# Fitting a nanobody to a histidine-rich site on a cupin barrel

The site on this halobacterial Cupin 2 conserved barrel domain protein posed a mixed chemical problem. Acidic side chains and histidines lay beside nonpolar strand residues, so a binder had to cover hydrophobic surface without stranding polar groups. All structures here were predicted, and every effect on binding was judged from a model's assessment of the interface, not measured.

Target sequence: MPELTSLSDLTETPHAEVFDDGGDPRAVRLHLEADERIPEHRHPESNVVFHLLSGSLELSLDGESYELESGDLVRFDGDREVAPNALEESTAVIIFAPKREP

Starting nanobody (VHH): EVQLVESGGGVVQPGGSLRLSCAASGFTFSKRDMSWVRQAPGKGPEWVSWIIFFEGATFYADSVKGRFTISRDNSKNTLYLQMNSLRPEDTALYYCATDGGPNFKIPSSSQGTLVTVSS

Folding the sequences together gives this model.
Amino acid sequence: MPELTSLSDLTETPHAEVFDDGGDPRAVRLHLEADERIPEHRHPESNVVFHLLSGSLELSLDGESYELESGDLVRFDGDREVAPNALEESTAVIIFAPKREP
Amino acid sequence: EVQLVESGGGVVQPGGSLRLSCAASGFTFSKRDMSWVRQAPGKGPEWVSWIIFFEGATFYADSVKGRFTISRDNSKNTLYLQMNSLRPEDTALYYCATDGGPNFKIPSSSQGTLVTVSS
């Protein structure tokens, strides 16, 4: 059976596991209050899709800033240093796809 | 009900080391961001360190970077804080907390573990 999750049921912050098995692809909900941020970090085993569902957020990738508005998606190599900084209360879903071998 | 039980505090000289432990129950530990928080006498709570539940990224307050290391063992439902090069200003009651960063939550039943750094 497919696994179904309503994001409104998730209460953990800043990150919540979206699906119980933590499987592939992994989905994590990010929630940040205005002016909250996550310092630079990497996800070296994954390609990353970042989908901003609500709010406004500045996403830093290797020190380059990209402003996101509600509805925007960004795809990047997880080896890049990522740091989200919420400009207002923001909710995003992040999908982690394992890098495949050539 | 979320329960967090801290241990490993004590009295140590400046430059010394301690390892704190936090035994967790009442929630799925492996799916939760966790933090260490401290409260010095007469001061409000201060966030110390945070570990995310996926891929193991860790974060530290500037006052402890390079000296403290947060880690977790999901098989034992235990959070750790390795504290090295301790200073008198690290003296505080230490709590573990669920959730990361400034949104940390400490259960009302938590007692913390006291760390005293003095010569």

Numbering runs sequentially along each chain, not by an antibody scheme. Each trial mutated the baseline, meaning the best design up to that point.

## Trial 1: E55D + N103R

E55D + N103R scored level with the starting design, which remained the baseline. In the binder's CDR3 loop, Asn103 had hydrogen-bonded to target Glu36, whereas arginine formed salt bridges with target Glu33 and Glu36. In CDR2, the shorter Asp55 kept a hydrogen bond to target His43 but lost one to target Ser46. A gain and a loss may have cancelled.

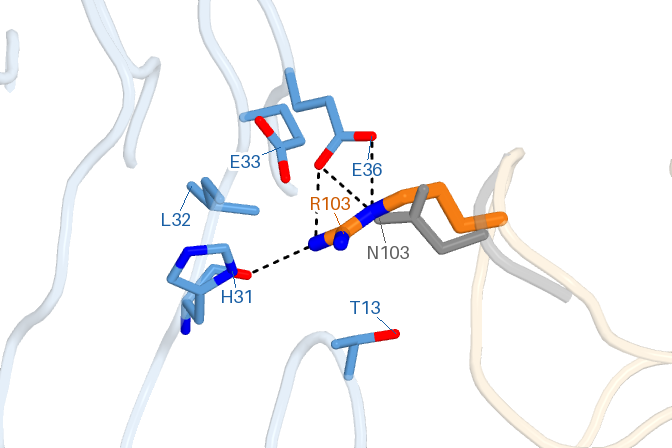
N103R is shown with the old side chain in gray, the new one in orange, and target residues including Glu33 and Glu36 in blue. Throughout, dashed lines are the polar contacts of just the one model drawn; the description keeps to bonds found in a majority of the models.

## Trial 2: K31R + E55K

K31R + E55K underperformed in silico and was dropped. Lys31 in CDR1 had formed a salt bridge with target Asp20, and binder Glu55 had hydrogen-bonded to target His43 and Ser46. The variant could not be placed reliably. Charge reversal at 55 was the harsher change, but neither mutation was isolated.

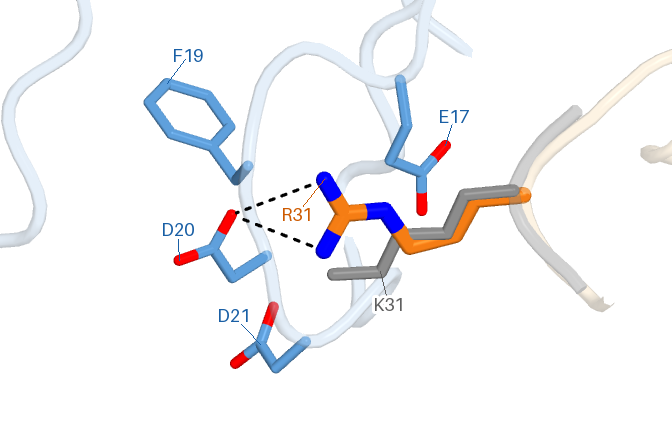
K31R is shown near target Glu17 and Asp20.

## Trial 3: N103R

N103R alone scored above the starting design and became the baseline. Arginine again replaced the hydrogen bond to target Glu36 with salt bridges to Glu33 and Glu36, while touching target Thr13 and bonding to the backbone of target His31. Its reach and positive charge apparently suited this acidic patch. The result also implied that E55D had offset the gain in trial 1.

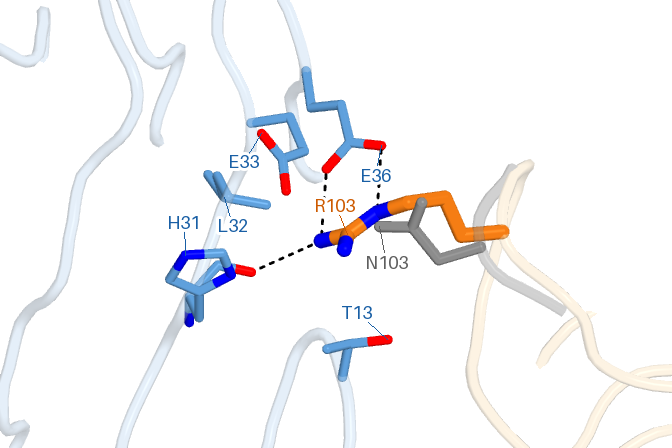
N103R is shown with target Thr13, His31, Glu33 and Glu36.

## Trial 4: I52H + E55N

I52H + E55N scored far below the baseline and was discarded. In CDR2, Ile52 had rested against target His15, while Glu55 had bonded to target His43 and Ser46. No dependable arrangement emerged, so added polarity at 52 could not be separated from the change at 55.

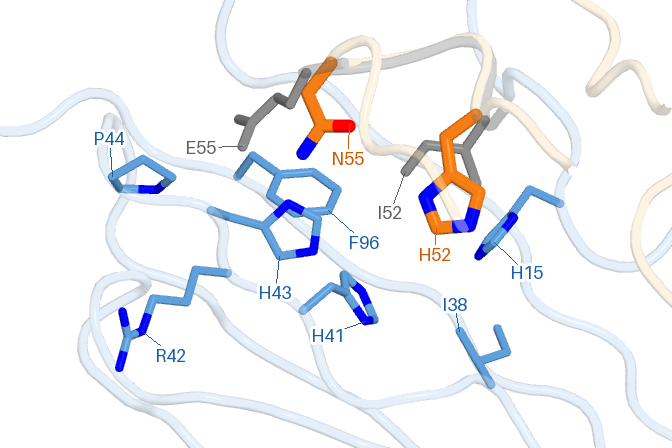
I52H + E55N is laid onto the earlier design's pose near target His15, His43 and Phe96.

## Trial 5: D99N

D99N made no appreciable computed difference and was not kept. In CDR3, asparagine retained aspartate's packing and side-chain hydrogen bond with target Thr13 but lost the bond to its backbone. Neither that bond nor the negative charge seemed essential.

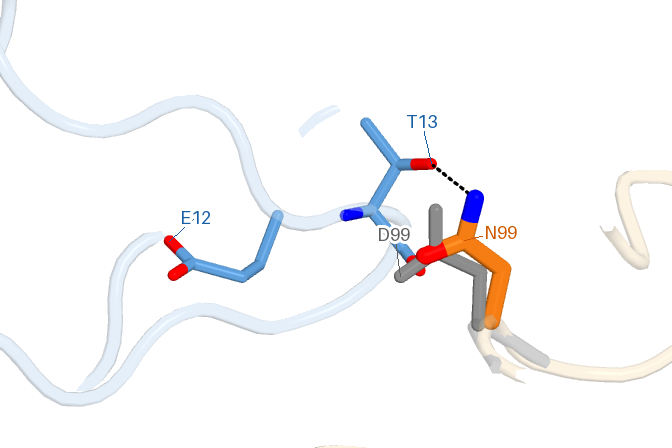
D99N is shown beside target Glu12 and Thr13.

## Trial 6: F53E + D99H

F53E + D99H was expected to hurt binding severely and was rejected. Phe53 in CDR2 had covered target strand residues His15, Ala16, Glu17 and Val28, and binder Asp99 had bonded to target Thr13. The new complex was too uncertain to interpret. A carboxylate beside target Glu17 could be repulsive, although D99H may also have contributed.

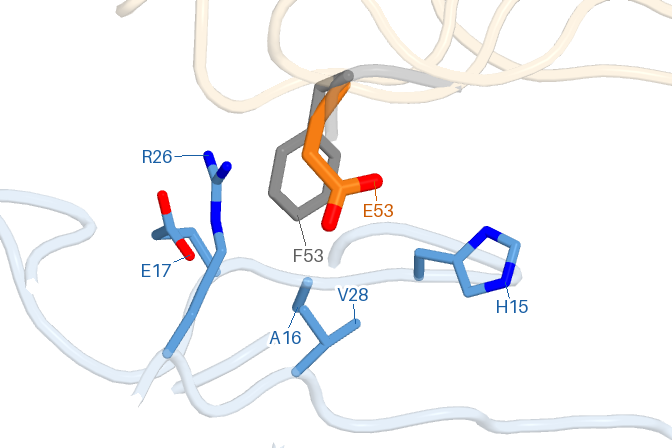
F53E is laid onto the earlier design's pose near target His15, Glu17 and Val28.

## Trial 7: R32Y + R103N

With R32Y + R103N, the design scored below the baseline, which stood. Tyr32 in CDR1 kept contact with target Glu12 and added a hydrogen bond to it. Binder Asn103 gave up the salt bridges and only grazed target Thr13 and Glu36. Given trial 3, this reversion was the likely cause, and the tyrosine's own effect remained unknown.

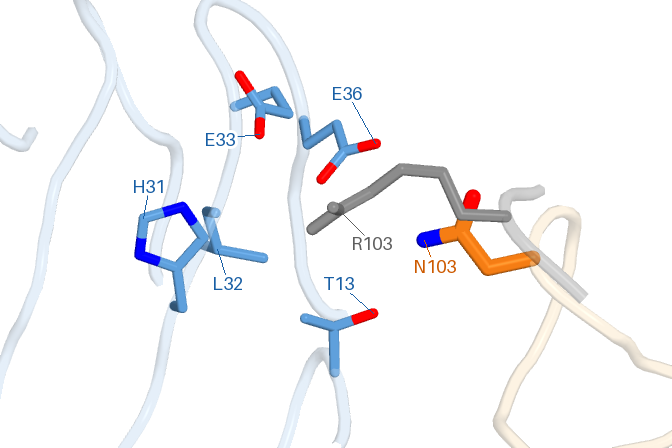
R103N is shown with target Thr13, Glu33 and Glu36.

## Trial 8: A57S + D99K

A57S + D99K underperformed in silico and was set aside. Serine at binder position 57 traded alanine's contact with target His41 for a hydrogen bond to the backbone of target Arg42. Binder Lys99 kept a hydrogen bond to target Thr13 but lost the packing and backbone bond there. New links from binder Arg32 to target Glu12 and from binder Arg103 to target Thr13 evidently did not compensate. Either mutation could have been responsible.

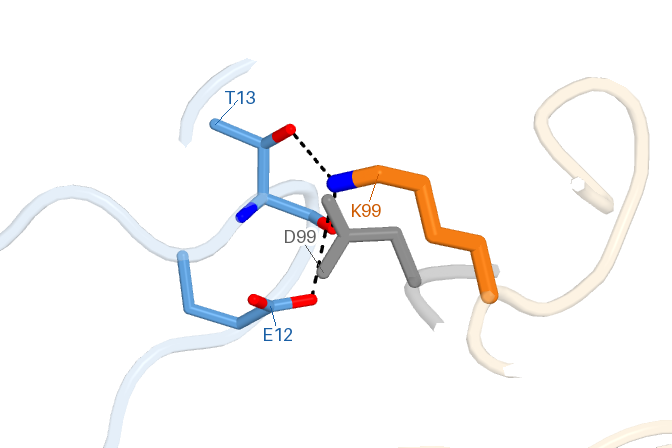
D99K is shown beside target Glu12 and Thr13.

## Trial 9: G100M

G100M scored on a par with the baseline and was not adopted. Gly100 in CDR3 had shared a backbone hydrogen bond with target Thr13. Methionine instead leaned on target Pro14, while binder Trp50 lost contact with target Pro14 and Pro39. The added bulk seemed to redistribute packing without improving it.

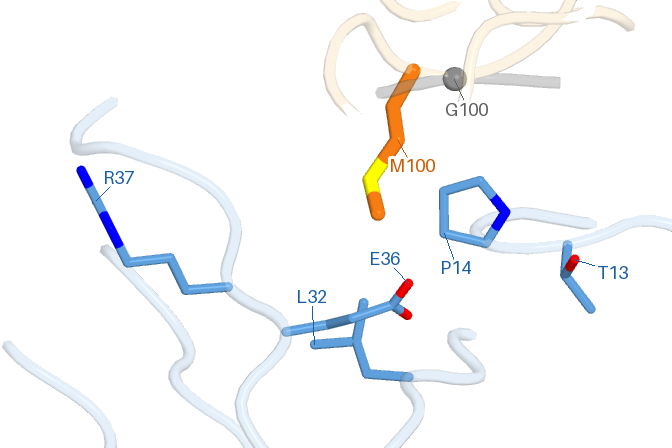
G100M is shown near target Thr13 and Pro14.

## Trial 10: F53K

F53K scored far below the baseline and was discarded. It removed the ring that had spanned target His15, Ala16, Glu17 and Val28, and no reliable binding mode was found. Although lysine could in principle pair with target Glu17, a flexible charged chain was probably a poor substitute for a flat nonpolar face.

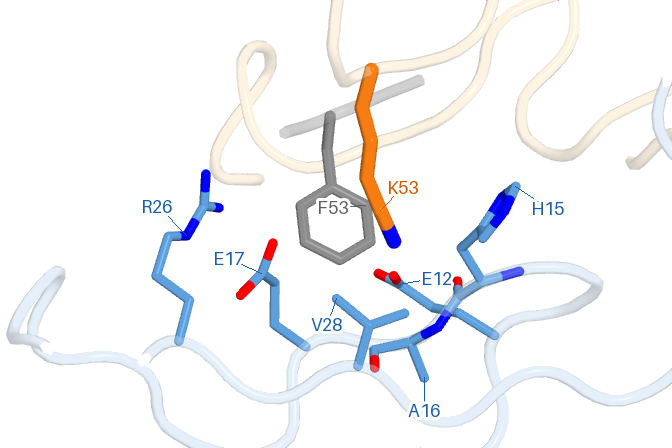
F53K is shown with target His15, Glu17 and Val28.

## Trial 11: I52S

I52S was expected to hurt binding, so isoleucine stayed. Where isoleucine had touched target His15, serine made no persistent contact. Binder Trp50 also lost its packing against target Pro14, Ile38 and Pro39, suggesting that bulk at 52 supported the neighbouring interface.

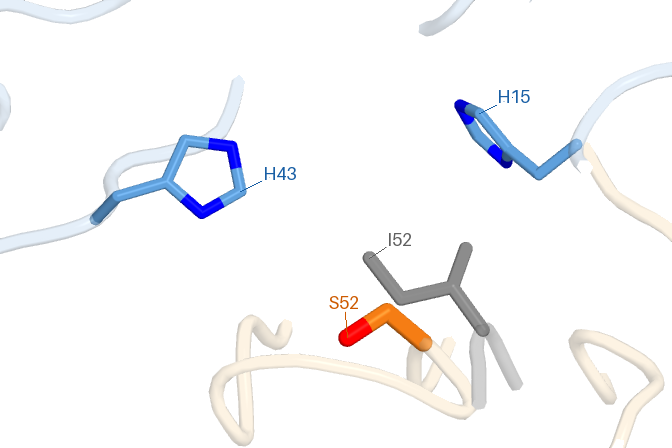
I52S is shown near target His15 and His43.

## Trial 12: F53R

F53R underperformed heavily in silico and was rejected. The model gave no trustworthy placement in exchange for phenylalanine's contacts on the target strands. With both lysine and arginine faring badly alone, this position appeared to need an uncharged ring more than a partner for nearby acids.

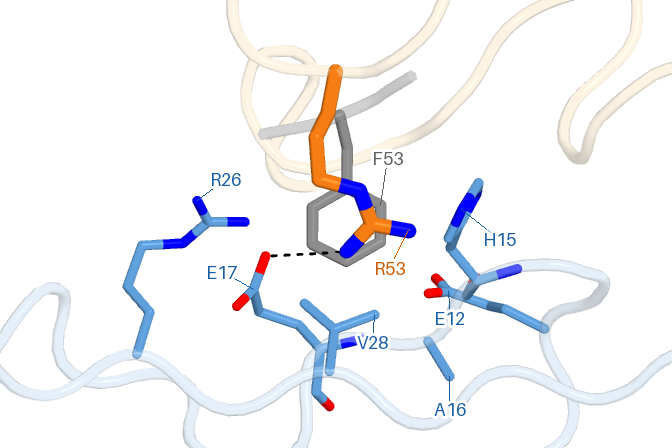
F53R is shown with target His15, Glu17 and Arg26.

## Trial 13: D33Q

D33Q scored below the baseline and was not kept. In CDR1, glutamine preserved aspartate's hydrogen bond and packing with target His15 and added bonds to the target backbone at Thr13 and His15. However, binder Lys31, Trp50 and Ile52 lost contact with target Glu17, Pro39 and His15, respectively. The longer side chain may have gained its bonds at the expense of the surrounding fit.

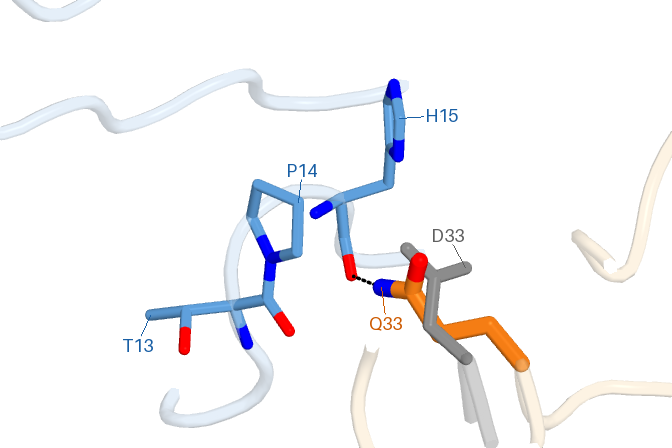
D33Q is shown beside target Thr13, Pro14 and His15.

## Trial 14: F53Y

F53Y was roughly neutral in silico, and phenylalanine was retained. Tyrosine still lay against target His15 and Glu17, exchanging contacts with target Ala16 and Val28 for hydrogen bonds to Glu17. Its tolerance supported the inference that the aromatic ring mattered here.

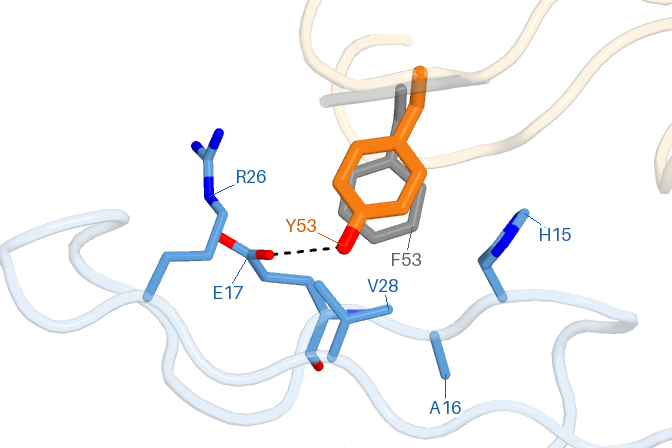
F53Y is shown with target His15, Ala16, Glu17 and Val28.

## Trial 15: I52F

I52F was expected to help binding and became the baseline. Isoleucine had reached only target His15, whereas phenylalanine also met target Val28, His43 and Phe96. Binder Phe54 ceded its contacts with target His15, Val28 and His43. The larger ring at 52 probably filled this partly nonpolar surface better, consistent with the loss seen for serine.

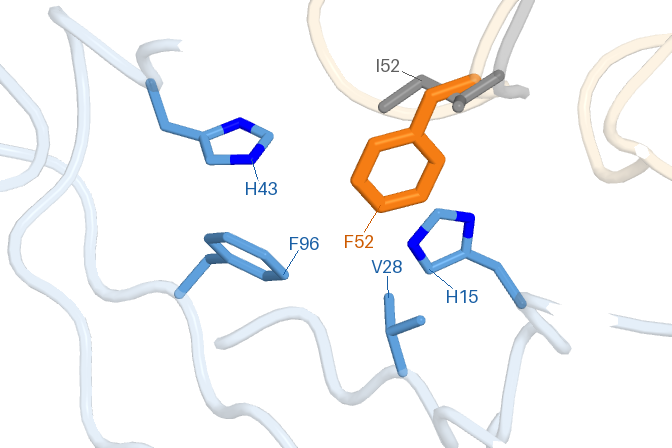
I52F is shown among target His15, Val28, His43 and Phe96.

## Trial 16: E55D

E55D scored below the new baseline and was dropped, in agreement with trials 1 and 3. Aspartate kept the hydrogen bond to target His43 and no longer sat close to the like-charged target Glu45, but it lost the bond to target Ser46. The shorter side chain may have held its charge at the interface with too few partners.

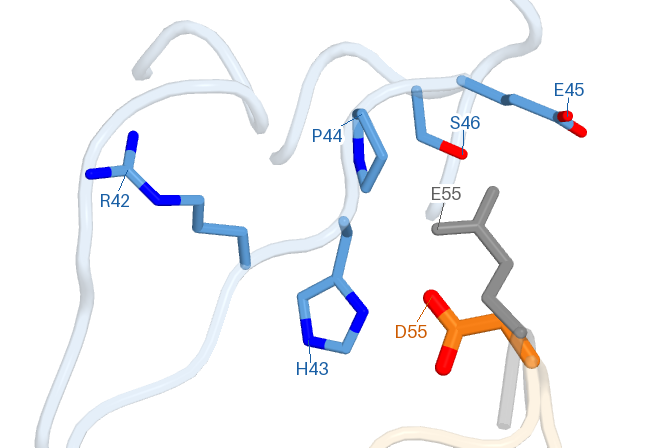
E55D is shown near target His43, Glu45 and Ser46.

## Trial 17: F52Y + E55S

F52Y + E55S outperformed the baseline in silico and was carried forward. Binder Tyr52 lay against target His15, His41 and His43, leaving target Val28 and Phe96 to binder Phe54. Binder Ser55 only brushed the target loop from His41 to His43, giving up glutamate's hydrogen bonds along with its proximity to target Glu45. Binder Asp33 and Trp50 gained contacts with target His15. Relief of repulsion or a better arrangement of rings could explain the gain, but neither mutation was tested alone.

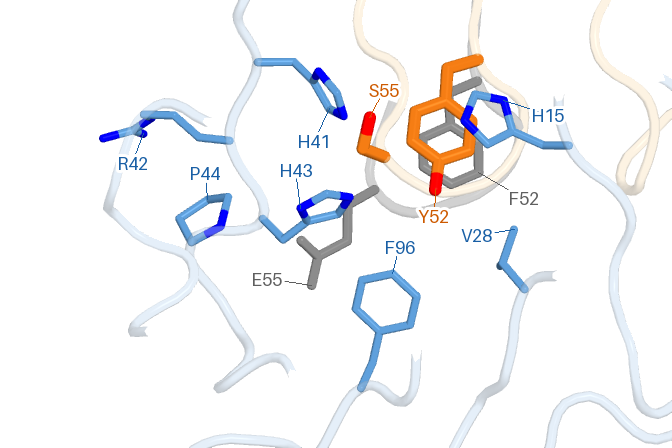
F52Y + E55S is shown with target His15, His41 and His43.

## The final design and what the target favors

The best design carried I52Y + E55S + N103R. It scored far above the starting nanobody, and its interface was predicted with confidence.

Final sequence: EVQLVESGGGVVQPGGSLRLSCAASGFTFSKRDMSWVRQAPGKGPEWVSWIYFFSGATFYADSVKGRFTISRDNSKNTLYLQMNSLRPEDTALYYCATDGGPRFKIPSSSQGTLVTVSS

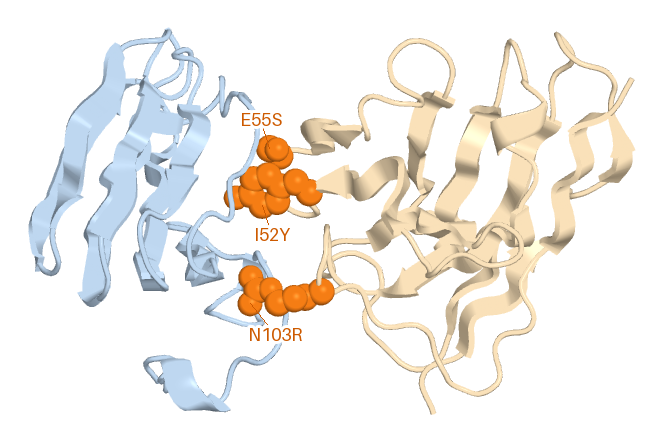
The whole final complex is shown with the target in pale blue, the binder in pale orange, and side chains that differ from the start as orange spheres.

The predictions favored an aromatic cluster over the target's histidines and nonpolar residues, formed by binder positions 50, 52, 53, 54 and 59. Position 52 did best with phenylalanine or, alongside Ser55, tyrosine, and position 53 accepted either ring. Binder Trp50, Phe54 and Phe59 were never varied. Among polar positions, the predictions favored arginine at 103 facing target Glu33 and Glu36, and aspartate over glutamine at 33 beside target His15. Aspartate and asparagine served about equally at binder position 99, against target Thr13.

The predictions disfavored charged side chains at binder position 53, serine at 52 and aspartate at 55, although the final design showed that a carboxylate at 55 was dispensable. Extra hydrogen bonds brought no predicted benefit when they came with a loss of packing, as in D33Q and F53Y.